Tuning a two-helix minibinder against a TyrR/PhhR family protein

The target, a TyrR/PhhR family helix-turn-helix DNA-binding protein from Enterobacteriaceae: DLLNLPPLRDCPQDIMPLTELFVARFADEQGVPRPKLSADLSTVLTRYGWPGNVRQLKNAIYRALTQLEGYELRPQDILLPDYDAATVAVGEDAMEGSLDDITSRFERSVLTQLYRSYPSTRKLAKRLGVSHTAIANKLREYGLSQKKGEE

The starting binder, 65 residues long: SRAARRRAHREMMRQARQKMDKIYQMLVNLANQSGEHPDLIASLLRRTATFKEALLAHIDRMFAN

The binder's two helices lie against a largely helical site. Hydrophobic target residues, including M95, L99, F106, L114 and L128, supply much of the surface, and target D100 and R127 offer salt bridges. Everything said here about structures and binding comes from computer predictions rather than measurements.

What happens with A16D and L55A? Binder A16, in helix 1, rests on target L99, while L55, in helix 2, meets target M95, L99 and I102. The modelled interaction gets far weaker, and no reliable bound arrangement emerges. A carboxylate beside a hydrophobic patch and a shortened leucine could each be costly. The starting design remains the parent sequence, the best so far, on which the next step builds.

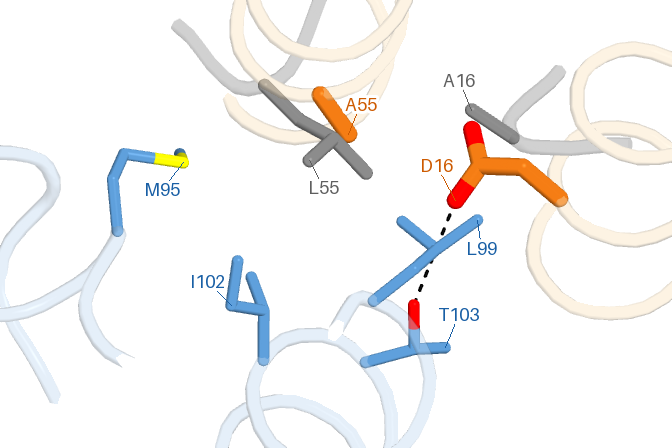
L55A and A16D beside target M95, L99, I102 and T103, with old side chains gray, new ones orange and target residues blue. These views use one predicted model apiece and draw its polar contacts as dashes; only those that persist from model to model count as bonds in the text.

How about Q15V with F51R? Binder Q15 only grazes target L99, whereas F51 sits against target M95, I102 and F106. The pair performs about the same in silico and is not kept. V15 now contacts L99, and R51 gives up I102 but hydrogen bonds to the backbone of target A94, so gains and losses may cancel.

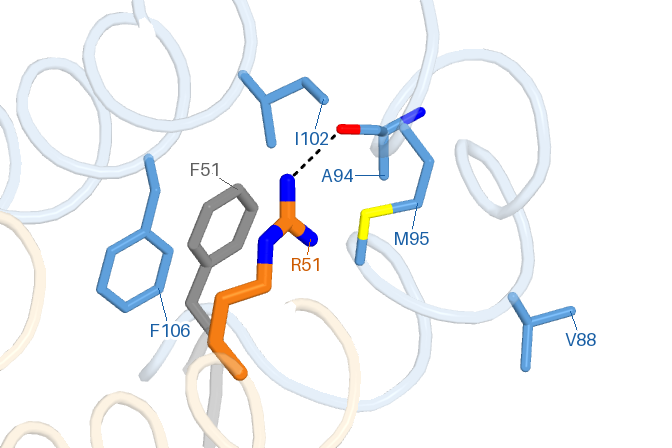
F51R among target A94, M95, I102 and F106.

What do A16I and K19P do to helix 1? Both original residues touch target L99, and K19 also meets target T103 and forms a salt bridge with D100. Predicted binding is essentially unchanged, and the parent sequence stays. P19 retains only T103, but I16 and binder M12 and Q15 lean on L99, perhaps offsetting the lost bridge and proline's poor fit in a helix.

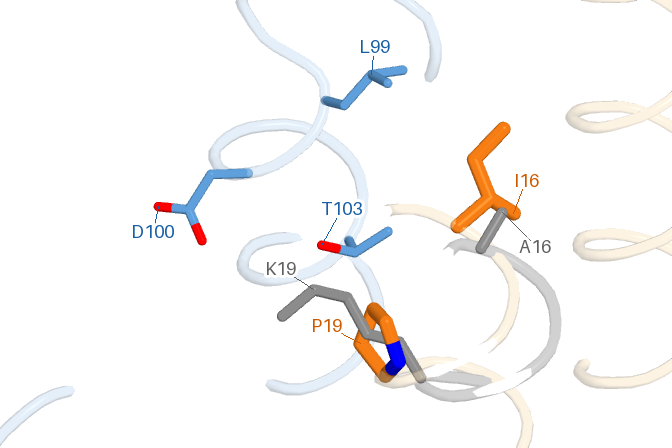
K19P and A16I near target L99, D100 and T103.

Where do A16K and L55I lead? Again, A16 starts on target L99, and L55 on target M95, L99 and I102. The modelled interaction holds level, so neither is adopted. I55 only brushes the target, while K16 contacts L99 and T103 and takes over the D100 salt bridge from binder K19. That nearby acid may make lysine easier to accommodate here than aspartate.

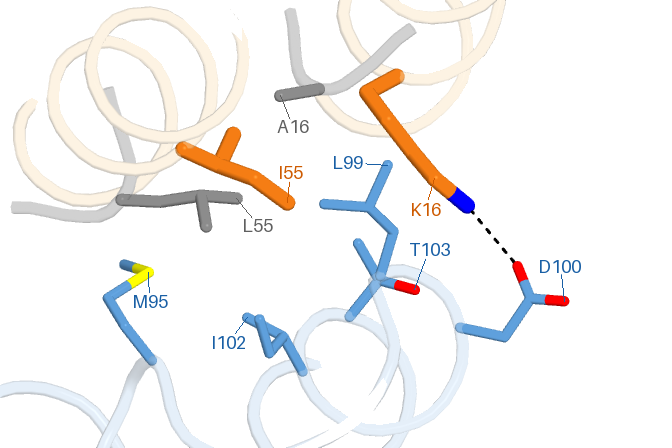
L55I and A16K with target M95, L99, D100 and I102.

What follows from Q33N, A49S and T50V? Binder Q33, late in helix 1, skims target K126 and R127, and the two helix 2 residues have no lasting contact. This design outperforms the parent sequence in silico and replaces it. N33 settles against R127 and hydrogen bonds to its backbone, V50 finds target V88, and S49 stays unengaged. The shorter amide and the added hydrophobic contact are both plausible contributors.

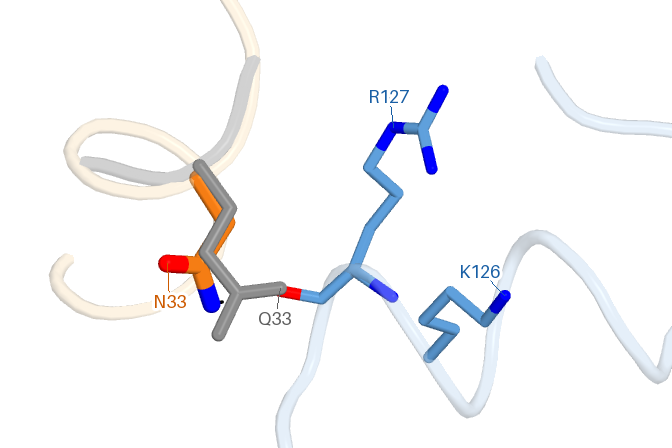
Q33N beside target K126 and R127, with the old binder laid onto the new pose.

Do Y24Q and A42I make a difference? Neither Y24 in helix 1 nor A42 in helix 2 touches the target consistently. By the model, the result is more likely to bind, and it becomes the parent sequence. Q24 hydrogen bonds to target D40, and I42 nestles among target R47, Y48 and Y83. Binder A31 and D39 also gain contacts, suggesting that the benefit comes from a wider interface.

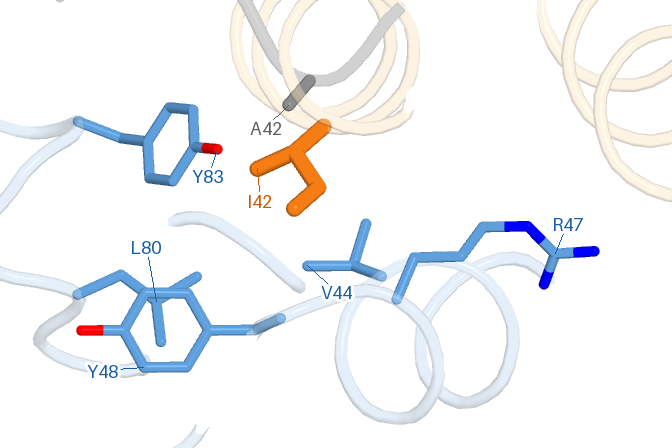
A42I among target V44, R47, Y48 and Y83.

What about M26L and H37A? Binder M26 lies on target L128, and H37, in the loop between the helices, on target S117 and Y118. The modelled interaction gets weaker, and the pair is dropped. L26 still reaches L128, but A37 hardly meets Y118. Lost loop packing is a likely cause, although the step does not isolate it.

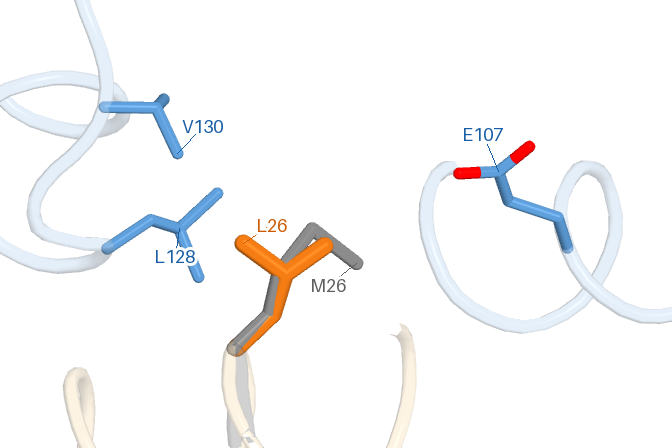
M26L near target E107, L128 and V130.

How does the binder respond to A16Y and R46S? A16 touches target L99. R46, in helix 2, contacts target P75, L80 and Y83, bonds to the backbone of P75 and I78, and pairs with D84. This variant underperforms in silico. Y16 adds target T103 and a hydrogen bond to D100, but S46 keeps almost nothing, and binder K19 loses its packing. Either a bulky tyrosine or an undersized serine could be responsible.

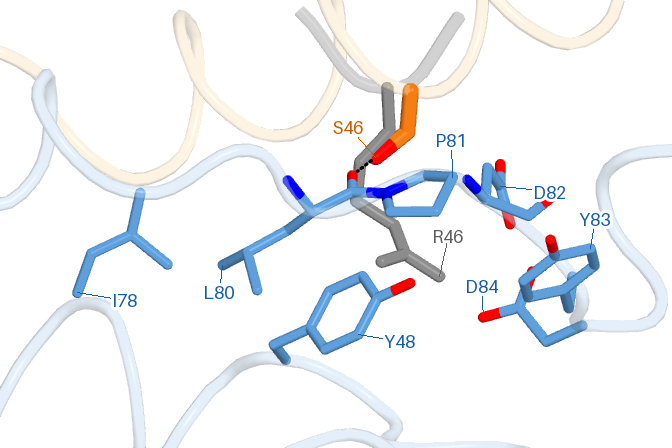
R46S beside target I78, L80, Y83 and D84.

What comes of M26I and L30P? Both original residues touch target L128, and L30 also contacts target Y118 and R127, sharing a backbone hydrogen bond with the latter. The design is far less likely to bind, by the model. I26 retains L128, but P30 makes no stable contact and the binder shifts position. Proline lacks a backbone amide hydrogen and probably distorts this part of helix 1.

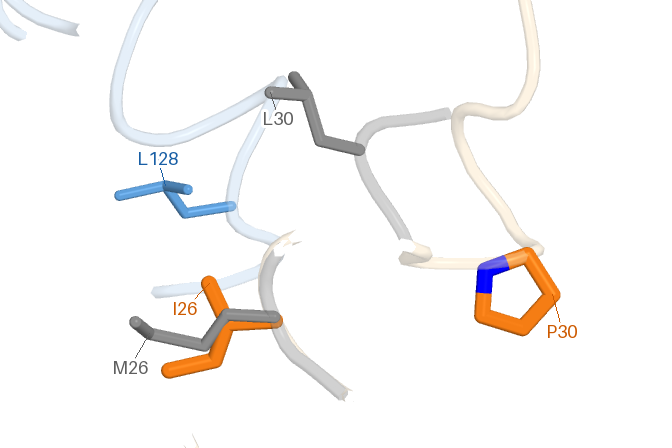
L30P and M26I near target L128, with the old binder laid onto the new pose.

And Q24S with L45A? Binder Q24 hydrogen bonds to target D40, while L45 covers target T43 and V44. In silico, the pair underperforms the parent sequence. Both replacements make only glancing contact, so they seem too short to span the gap.

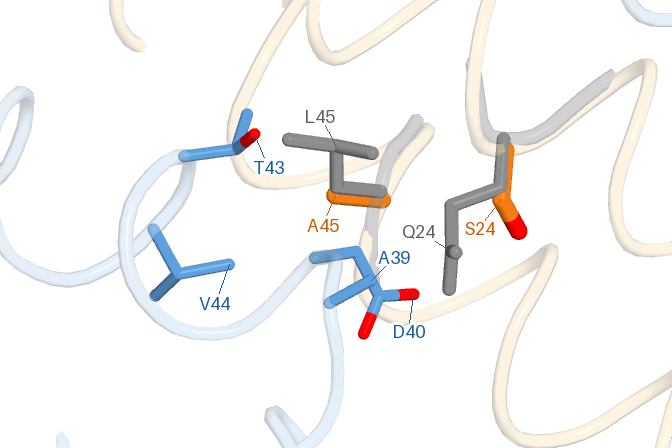
L45A and Q24S facing target D40, T43 and V44.

What if the step is Q24Y and R47Q? Q24 bonds to target D40, and the binder's own R47 to target S109 and Q113. A weaker modelled interaction results. Y24 still bonds to D40, but Q47 holds only Q113, and binder L45 slips off target T43 and V44. The larger ring may disturb nearby packing, or the missing S109 bond may matter.

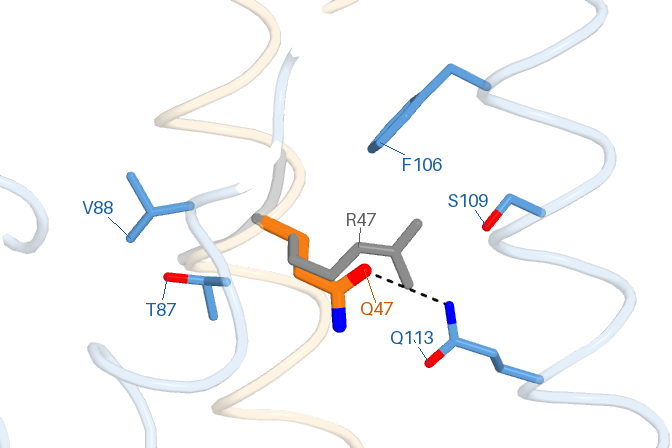
Binder R47Q near target F106, S109 and Q113.

How do K19L and L40M fare? Binder K19 contacts target L99 and T103 and pairs with D100, while L40 only skirts target Q113, L114 and S117. The model finds binding about as likely as before, and the parent sequence stands. M40 engages all three of those neighbours, while L19 keeps its packing without the salt bridge, possibly an even trade.

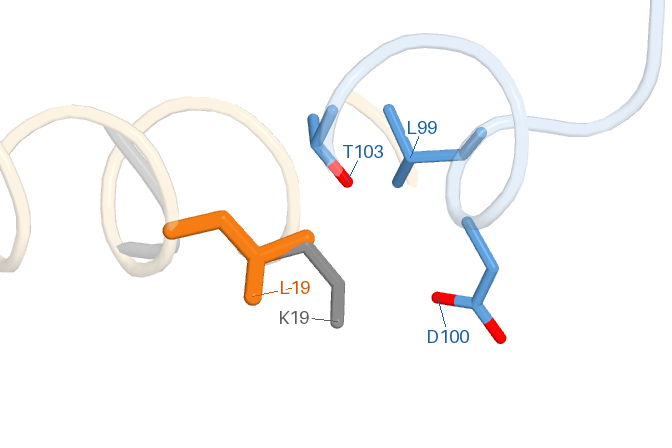
K19L beside target L99, D100 and T103.

What is the effect of N33E and E36F? Both original residues hold target R127, N33 through a hydrogen bond to its backbone and loop residue E36 through a salt bridge. The variant underperforms by a wide margin in silico, and the model cannot place it with confidence. Changing both partners of R127 together may remove an anchor, though there are no dependable new contacts to check.

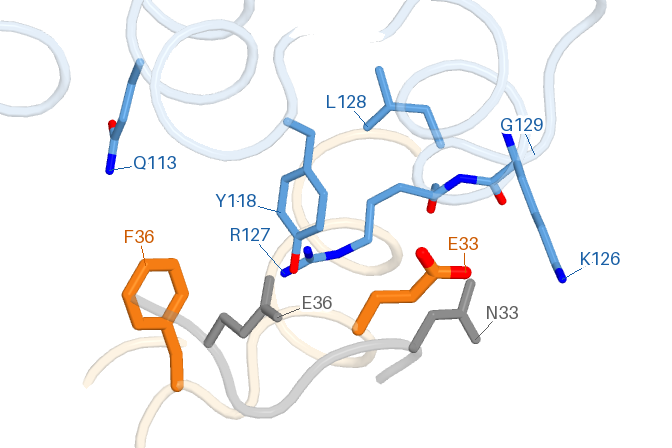
N33E and E36F around target Y118, K126, R127 and L128.

What do L45R, R46M and F51M bring to helix 2? L45 sits on target T43 and V44, R46 has its network around target P75, Y83 and D84, and F51 touches target V90, M95, I102 and F106. The modelled interaction weakens. R45 pairs with target D40 and bonds to Q76, while binder Q24 loses D40. M46 keeps the packing but not the polar bonds, and M51 loses V90 and I102. Competition for D40 and thinner hydrophobic coverage are both possible explanations.

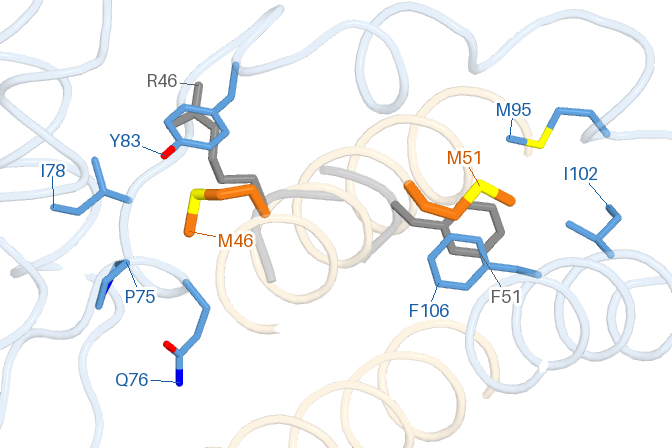
R46M and F51M with target P75, Y83, M95 and F106.

How do L30F and N33Q compare with the parent sequence? L30 lies against target Y118, R127 and L128, and N33 bonds to the R127 backbone. By the model, binding becomes less likely. F30 additionally reaches target L114 and L124, but Q33 touches R127 without the hydrogen bond. The asparagine's geometry may be worth more than extra packing, or the ring may fit awkwardly.

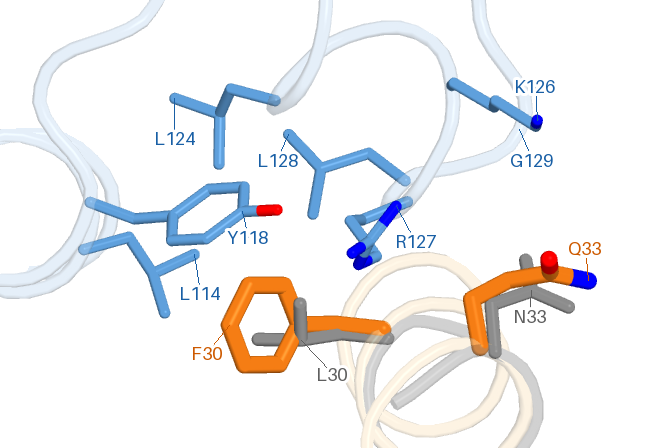
L30F and N33Q among target L114, Y118, L124 and R127.

What happens with Q15F and R46I? Q15 scarcely reaches target L99, while R46 makes its backbone bonds, packing contacts and salt bridge to target D84. The modelled interaction gets stronger, and both mutations are kept. F15 lies across target L99 and D100, and I46 rests on target Y83 and A85. Added hydrophobic contact apparently outweighs losing the arginine's polar network and the bridge from binder K19 to D100, though neither mutation is tested alone.

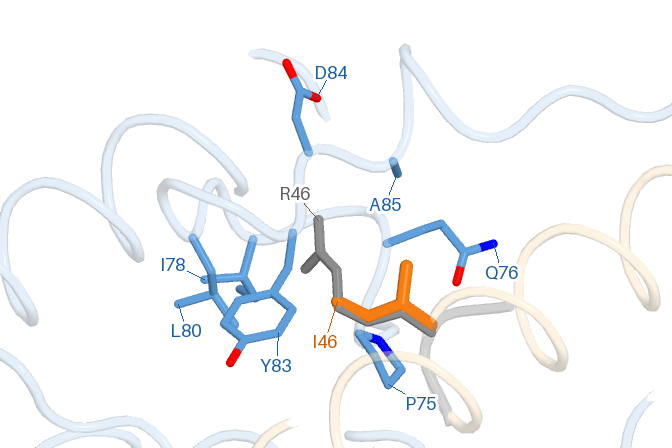
R46I beside target P75, Y83, D84 and A85.

That design is the best overall and far outperforms the start in silico. It carries Q15F, Y24Q, Q33N, A42I, R46I, A49S and T50V.

Its sequence: SRAARRRAHREMMRFARQKMDKIQQMLVNLANNSGEHPDLIISLLIRTSVFKEALLAHIDRMFAN

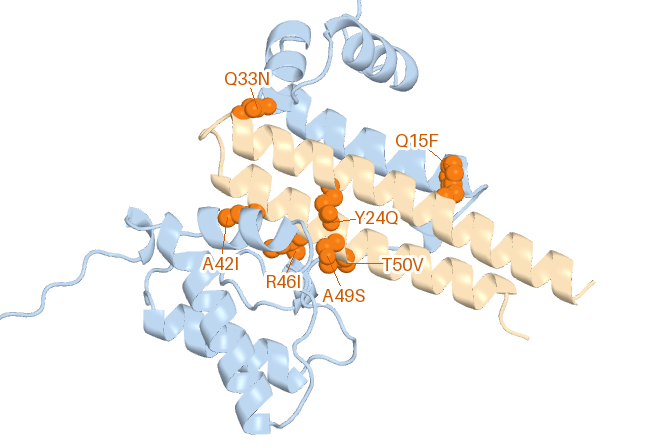
The final complex, with the target pale blue, the binder pale orange and side chains that differ from the start as orange spheres.

For this target, the predictions favor broad hydrophobic coverage, with the caveat that every mutation is tested alongside others. Binder F15, F51 and L55 cover the patch around target M95, L99 and F106. Isoleucines at binder positions 42 and 46 suit target Y83, L45 spans to target T43 and V44, and L30 and H37 sit against target Y118. The favored polar contacts are specific: glutamine at binder position 24 for target D40, and asparagine at 33 with glutamate at 36 for target R127.

The predictions disfavor combinations that put proline at binder position 30 or aspartate at 16, trim positions 37, 45, 46 or 55 to very small side chains, or replace both polar partners of target R127. The salt bridge to target D100 appears negotiable, provided that hydrophobic packing grows in return.